The target is a bacterial toxin: MKTVLFAPEALNDLDDIWLHIAQDSLFRTDRFIDELRGLCEEKLVLFPKMGGARGYLAEGVLAFPHGSYLIYYRVRQAAVEIIRVMHGSVDVENALP

Our starting binder is a nanobody, numbered sequentially along its chain: QVQLVESGGGLVQAGGSLRLSCTASGRISSIRKIAWFRQAPGKEREFLATVQWDDGSTYYMDSVKGRFTISRDKGKNTVYLQMDSLKPEDTAVYYCTALLGLFRSLVYWGQGTQVTVSS

A model of the two together, with the target as the first chain:
């Protein structure tokens, strides 16, 4: 089975998301982050190619939705690498050099 | 693990000032942000302010902007909340939290420090 690895940028994205949702509710922000973890560790590990191809951003990049956010990831030999987690309204081309 | 200890709470009259401290220990090299929350009796915890650990950039909720100042001292592994022009509605238990960008360990909470503002 593959493991899940989070890039440093994705970890910072998760912090920002937690704080953003926490402005309204600590319960909802904890739940949202837990659900996102489950998605990454269960679905993306089991079905790594289920995301939509985003090759125009970088070689091998896929995206999968969770709520209003997109999980950008790449499938490696031993891991699913989470690159970024960004709101669907964000211009990701400027955020992924 | 990260341990957080808040201090500096107490009783103060309206219009007064207090400075809260949040000192981190343990696996602190992974901390990305420190945030302050508060919880008044019968209410949910309310986000107040955050500081980015690396560059010191800050963000404030409108309810405290201009009155509260968050800062950090990396050498002491401490974040401060300077609270000026205190009002009775600022009465609450104040908590700091550390964000490390890990899932369930994203958020570590201190025990809280009581601030009571008398009219």
């Amino acid at each position: 089975m593959k493991t899940v690895l989070f890039a440093p940028e994705a970890l910072n994205d998760l912090d920002d998301i937690w704080l953003h949702i926490a402005q309204d509710s600590l319960f909802r922000t904890d739940r949202f982050i837990d659900e996102l973890r489950g998605l990454c560790e269960e679905k993306l590990v089991l079905f790594p190619k289920m995301g939509g191809a985003r090759g125009y951003l970088a070689e091998g990049v896929l995206a999968f939705p969770h709520g209003s956010y997109l999980i950008y990831y790449r499938v490696r030999q031993a891991a699913v690498e989470i690159i970024r987690v960004m709101h669907g309204s964000v211009d990701v081309e400027n955020a992924l050099p | 693990q990260v341990q957080l200890v808040e201090s500096g709470g107490g009783l103060v009259q309206a219009g007064g000032s207090l400075r809260l401290s949040c000192t981190a220990s343990g696996r602190i090299s992974s901390i990305r942000k420190i945030a302050w929350f508060r919880q008044a009796p019968g209410k949910e915890r309310e986000f107040l302010a955050t500081v980015q650990w690396d560059d010191g950039s800050t963000y404030y909720m409108d309810s405290v902007k201009g009155r509260f100042t968050i800062s950090r001292d990396k050498g002491k592994n401490t974040v401060y909340l300077q609270m000026d022009s205190l009002k009775p509605e600022d009465t609450a238990v104040y908590y700091c939290t550390a964000l490390l960008g890990l899932f369930r360990s994203l958020v570590y909470w201190g025990q809280g420090t009581q601030v009571t503002v008398s009219s």

The structures are predicted, and each binding outcome is computed from their interfaces rather than measured.

## Mutant 1: Y59M

We begin in the binder's CDR2 with Y59M, and predicted binding is essentially unchanged. An aromatic ring gives way to a flexible chain, but neither version docks convincingly, so we have no contacts to compare. The starting sequence remains our working design.

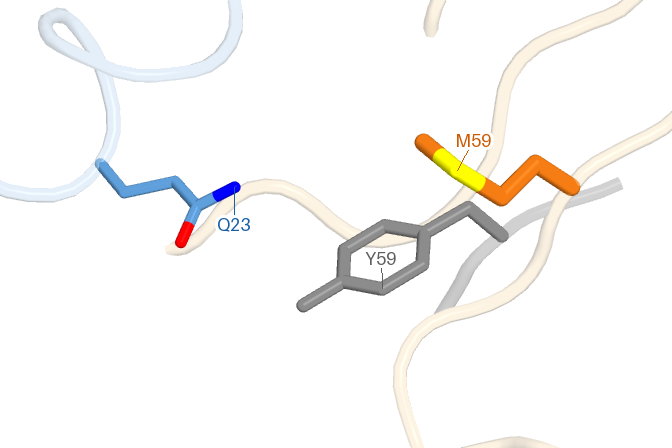
Y59M near target Q23, with the old side chain gray, the new one orange and target residues blue. Dashes in these pictures mark polar contacts in a single prediction; the text goes by what most predictions agree on, which may be fewer bonds.

## Mutant 2: Y59N and L99K

Pairing Y59N with L99K in CDR3 gives a poorer predicted binder. Both positions become more polar, and one gains a charge. Without a reliable pose or separate tests, we cannot apportion the cost.

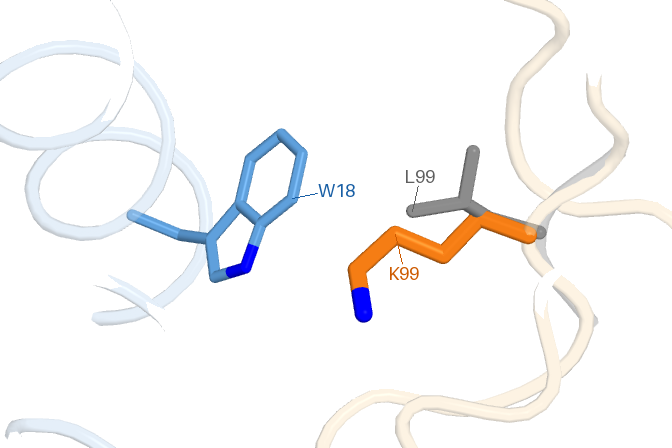
L99K beside target W18, with the earlier binder overlaid on the new pose.

## Mutant 3: R32I and G101F

With R32I in CDR1 and G101F in CDR3, predicted binding is reduced. One removes a positive charge, and the other puts a large ring at a flexible position. The binder's placement is too uncertain to tell us which matters.

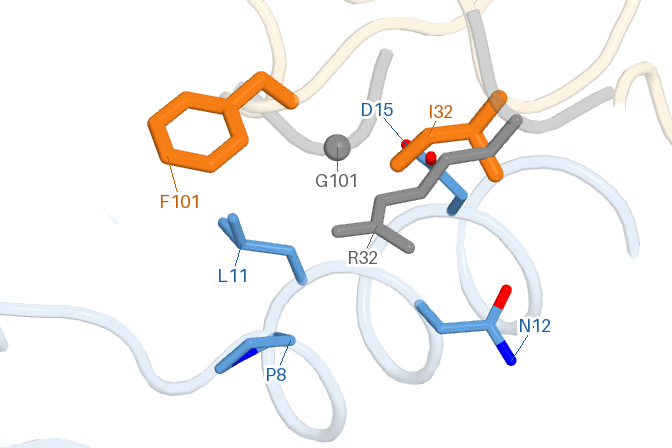
R32I and G101F with target P8, L11, N12 and D15.

## Mutant 4: L99N

L99N alone brings a predicted loss. Asparagine is close to leucine in size but polar, so even without trustworthy contacts we have a hint that this CDR3 position prefers a hydrophobic side chain.

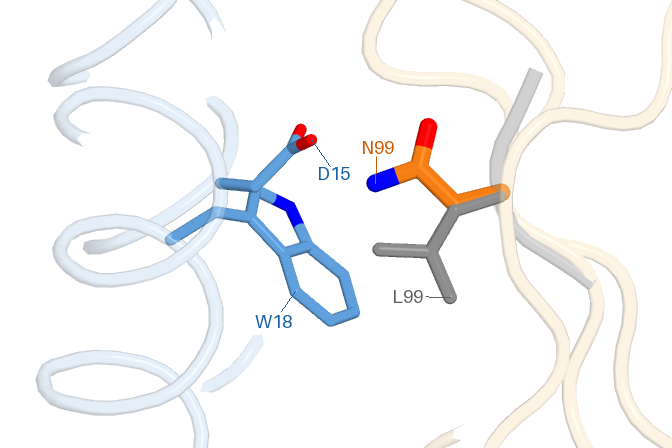
L99N near target D15 and W18, with the earlier binder overlaid on the new pose.

## Mutant 5: L99Q

Next comes L99Q, and predicted binding is again weaker. The pose stays unresolved, but a longer amide also falls short of leucine, which suggests that extra reach does not make up for polarity.

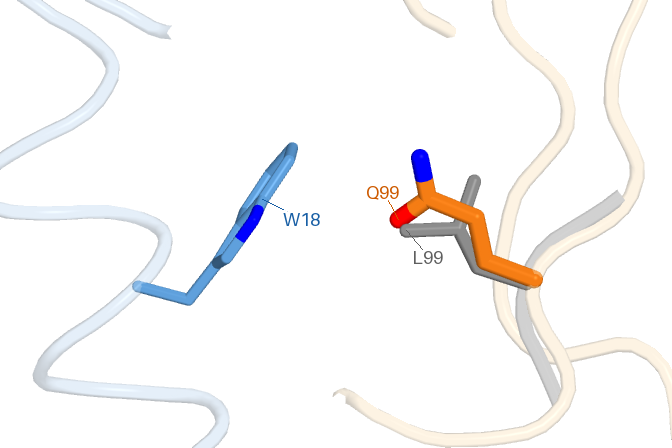
L99Q beside target W18, with the earlier binder superposed on the new pose.

## Mutant 6: L99N and L102I

Combining L99N with L102I, also in CDR3, is predicted to destabilize the complex. Isoleucine only moves a branch point, and it does not rescue the asparagine mutant. We still have no dependable interface to inspect.

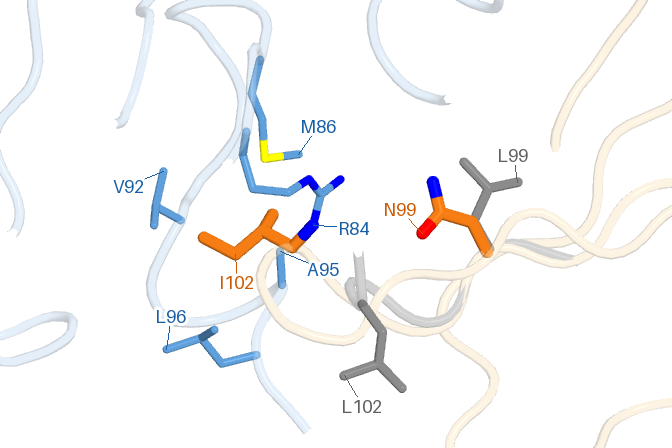
L99N and L102I with target R84, M86, V92, A95 and L96, the earlier binder overlaid on the new pose.

## Mutant 7: K33M

Back in CDR1, K33M leaves predicted binding about where it was. Methionine keeps much of lysine's length without its charge, and that is not enough to settle the binder on the target. We keep lysine.

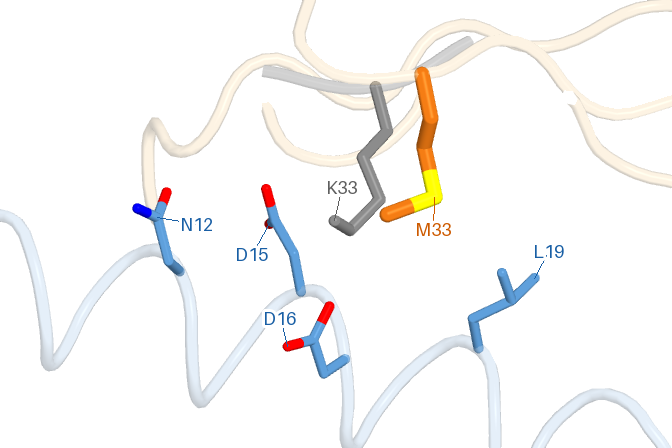
K33M among target N12, D15, D16 and L19.

## Mutant 8: L100V

L100V in CDR3 yields a better predicted binder and becomes the working design. We now have a credible pose, yet the valine makes no consistent contact with the target, so its contacts do not explain the gain. Perhaps the shorter, beta-branched side chain helps shape the loop.

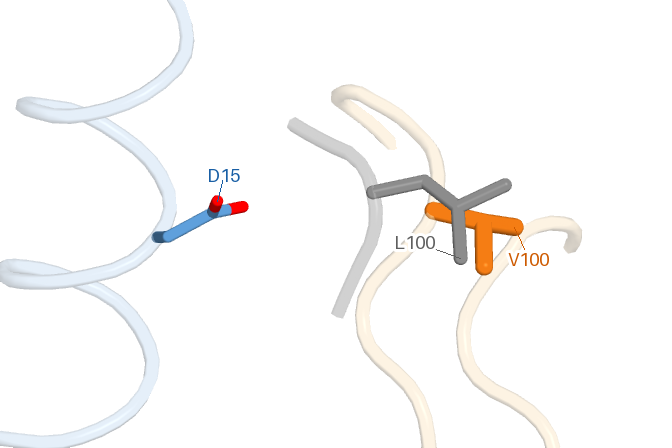
L100V near target D15.

## Mutant 9: L99G

On this background, L99G causes a large predicted loss. The binder's L99 rests against D15, W18 and L19 on a target helix. Glycine removes that side chain and loosens the backbone, and the defined pose disappears. The leucine seems to be an anchor, which would fit the losses with asparagine and glutamine.

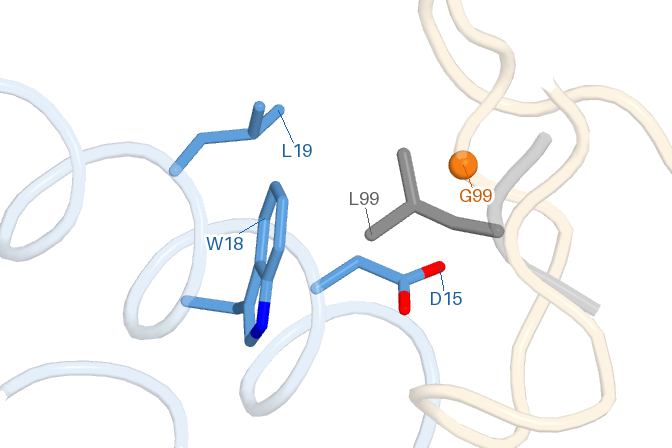
L99G facing target D15, W18 and L19.

## Mutant 10: A35I and L99A

A35I in CDR1 together with L99A makes a much poorer predicted binder, with no reliable placement. Binder A35 only grazes target L19, and isoleucine may crowd that spot, while alanine at 99 probably cannot cover leucine's patch. Either could be responsible.

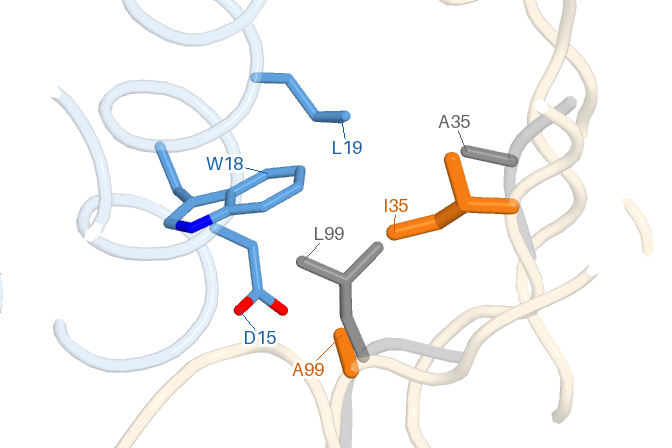
A35I and L99A with target D15, W18 and L19.

## Mutant 11: L99E and F103Y

Predicted binding is far weaker with the CDR3 pair L99E and F103Y, and the pose becomes uncertain. Binder F103 has no persistent contact to lose, whereas glutamate would replace leucine's packing with a negative charge beside target D15. That makes L99E the likelier cause, though it is not tested alone.

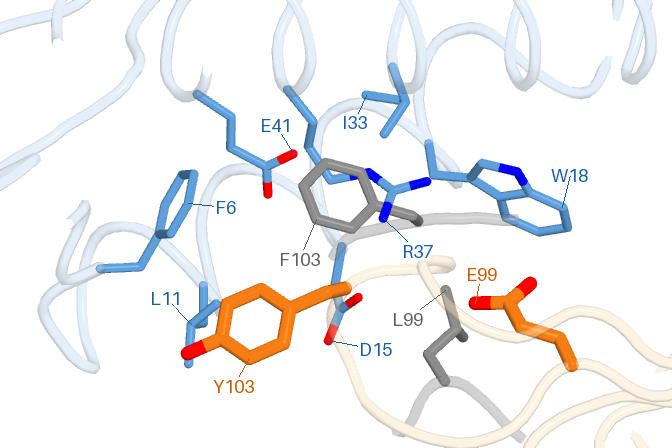
L99E and F103Y with target F6, L11, D15, W18, I33, R37 and E41.

## Mutant 12: K33Y and F103Y

Now F103Y comes with K33Y, for a large predicted gain, and both enter the working design. Binder K33 had salt bridges to target D15 and D16 and a hydrogen bond to N12. Tyrosine trades these for a hydrogen bond to D16 and packing against L19, while neighboring binder R32 picks up hydrogen bonds to target N12.

Meanwhile, binder Y103 settles against target F6, L11, R37 and E41, with a backbone hydrogen bond to R37 and another hydrogen bond to E41. Both sites put a carboxylate beside nonpolar surface, which plausibly suits a ring tipped with a hydroxyl. The credit belongs to the pair.

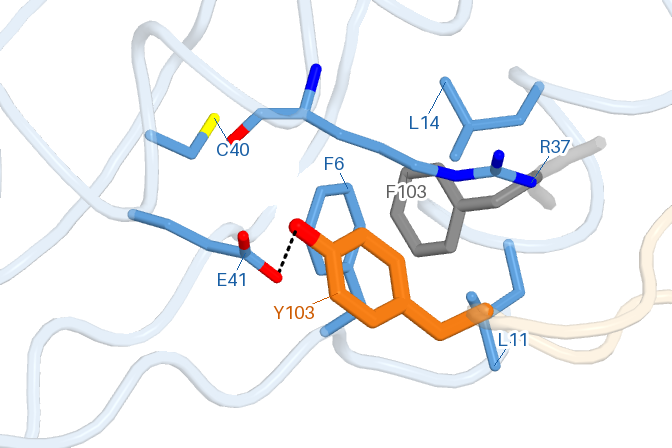
F103Y among target F6, L11, L14, R37, C40 and E41, with the earlier binder overlaid on the new pose.

## Mutant 13: Y59Q and Y103M

Y59Q with Y103M reduces predicted binding. Binder position 59 exchanges packing against target Q23 for a hydrogen bond to it. Methionine at 103 still meets target F6 and R37, but loses L11, E41 and both of tyrosine's hydrogen bonds. The salt bridge from binder R104 to target E41 also goes. This thinner CDR3 interface may explain the loss, though Y59Q could contribute.

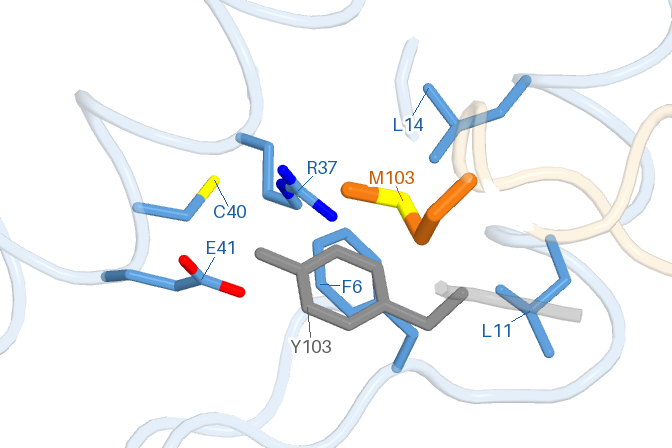
Y103M with target F6, L11, L14, R37, C40 and E41.

## Mutant 14: A35S

A35S is predicted to destabilize the complex. Alanine and serine both just brush target L19, so the contacts offer no explanation. One possibility is that a hydroxyl is poorly accommodated in these nonpolar surroundings.

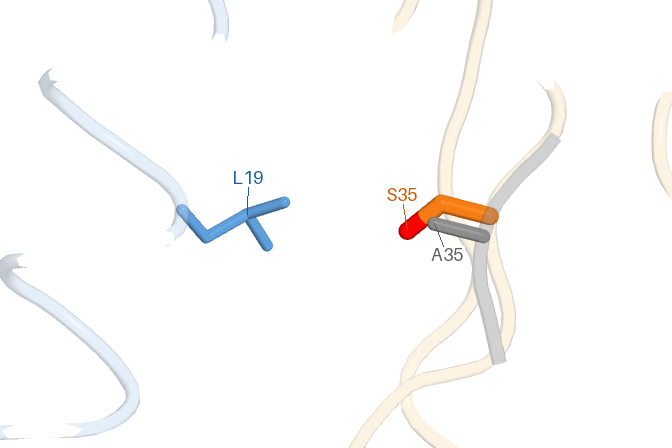
A35S beside target L19.

## Mutant 15: L99M and V107T

Two CDR3 substitutions, L99M and V107T, sharply reduce predicted binding. Both original residues lean on target W18, with the leucine also covering target D15 and L19, and the mutant no longer docks reliably. Methionine changes shape while threonine adds polarity, and either might spoil the fit around the tryptophan.

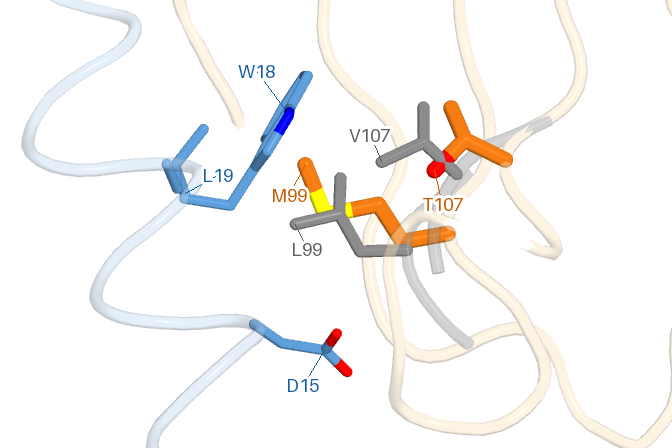
L99M and V107T with target D15, W18 and L19.

## Mutant 16: L102A and S105G

Predicted binding is improved by L102A with S105G, and we carry both forward. Binder L102 only skims target L11, but alanine nestles against target W18 and I33 and makes a backbone hydrogen bond to D15. Binder G105 lightly meets target R37, where serine had no lasting contact.

Elsewhere, binder Y103 gains target L14 and L36, although binder G101 loses its backbone hydrogen bond to target D15, and binder R104 its salt bridge. The smaller residues appear to let CDR3 reseat more snugly.

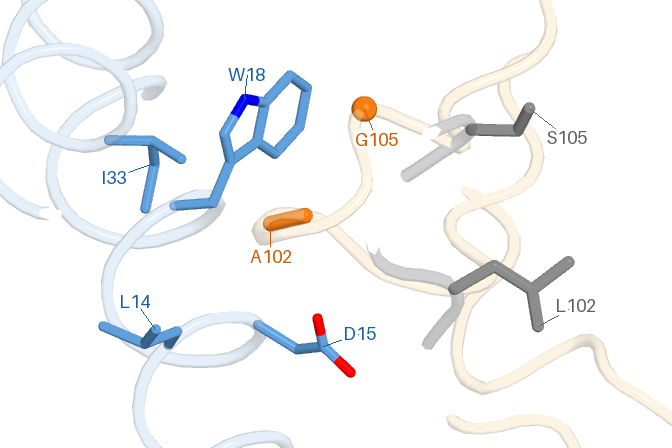
L102A and S105G with target L14, D15, W18 and I33, the earlier binder superposed on the new pose.

## Mutant 17: V100W and G105A

V100W plus G105A gives a far poorer predicted binder. The two positions keep their marginal contacts with target D15 and R37, respectively, and binder R32 loses a hydrogen bond to target N12. That hardly explains so large an effect. Added bulk at either position may strain the loop.

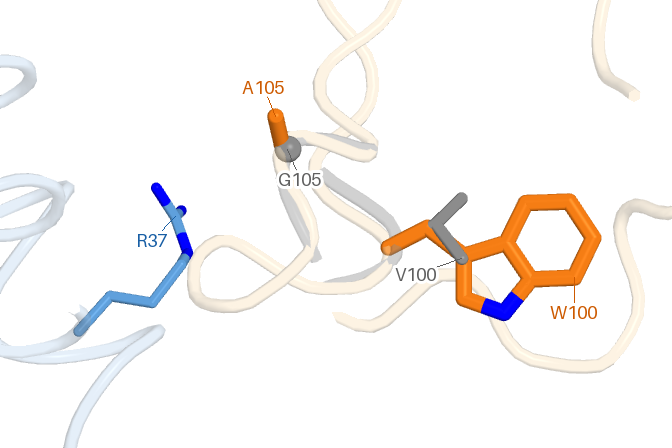
V100W and G105A with target R37.

## Mutant 18: Y33K and Y103F

Restoring the original residues through Y33K and Y103F produces a large predicted loss. Lysine regains a salt bridge to target D16 but leaves L19, and binder R32 loses its hydrogen bonds to target N12. Phenylalanine keeps target F6, L14 and R37, but gives up L11, L36 and the hydrogen bonds to R37 and E41. New packing on target L19 by binder F37, F47 and T50 does not compensate, again supporting the tyrosines as a pair.

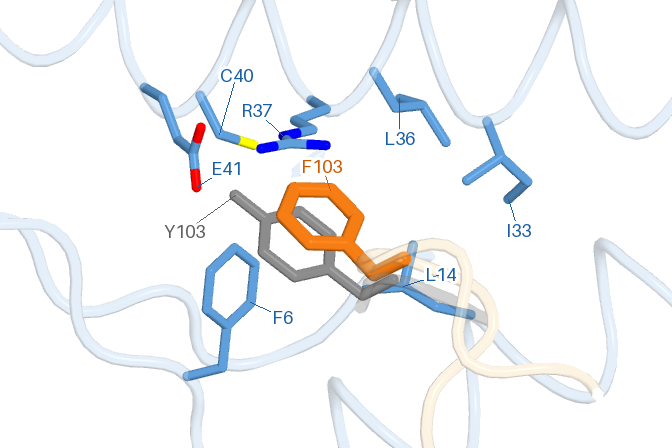
Y103F among target F6, L14, I33, L36, R37, C40 and E41.

## What this target wants

The best design carries K33Y, L100V, L102A, F103Y and S105G. It is a far better predicted binder than the start, with a confidently modelled interface.

Its sequence is: QVQLVESGGGLVQAGGSLRLSCTASGRISSIRYIAWFRQAPGKEREFLATVQWDDGSTYYMDSVKGRFTISRDKGKNTVYLQMDSLKPEDTAVYYCTALVGAYRGLVYWGQGTQVTVSS

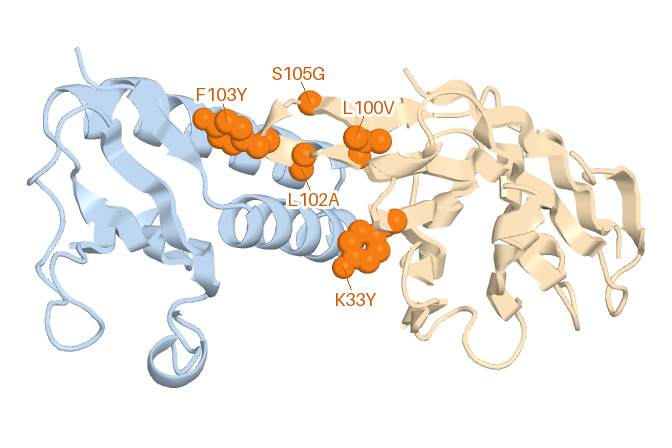
The whole final complex, with the target pale blue, the binder pale orange and side chains that differ from the start as orange spheres.

The predictions favor hydrophobic cover around target W18 and L19. Leucine at binder position 99 is central, supported by binder A102 and V107. They also favor tyrosines together at binder positions 33 and 103, where each packs its ring and hydrogen bonds to an acid, target D16 and E41 respectively. Binder R32 supplies a positive charge for target D15 and D16 and hydrogen bonds to N12. Farther along, the binder's framework residues F37, R45 and W109 gather around target L26, while binder F47, Y59 and M61 meet target Q23.

Within CDR3, the predictions prefer compact residues: valine at 100, and alanine at 102 paired with glycine at 105. They disfavor polar or tiny replacements for binder L99, serine in place of binder A35, enlarging positions 100 and 105 together, and giving up the two tyrosines.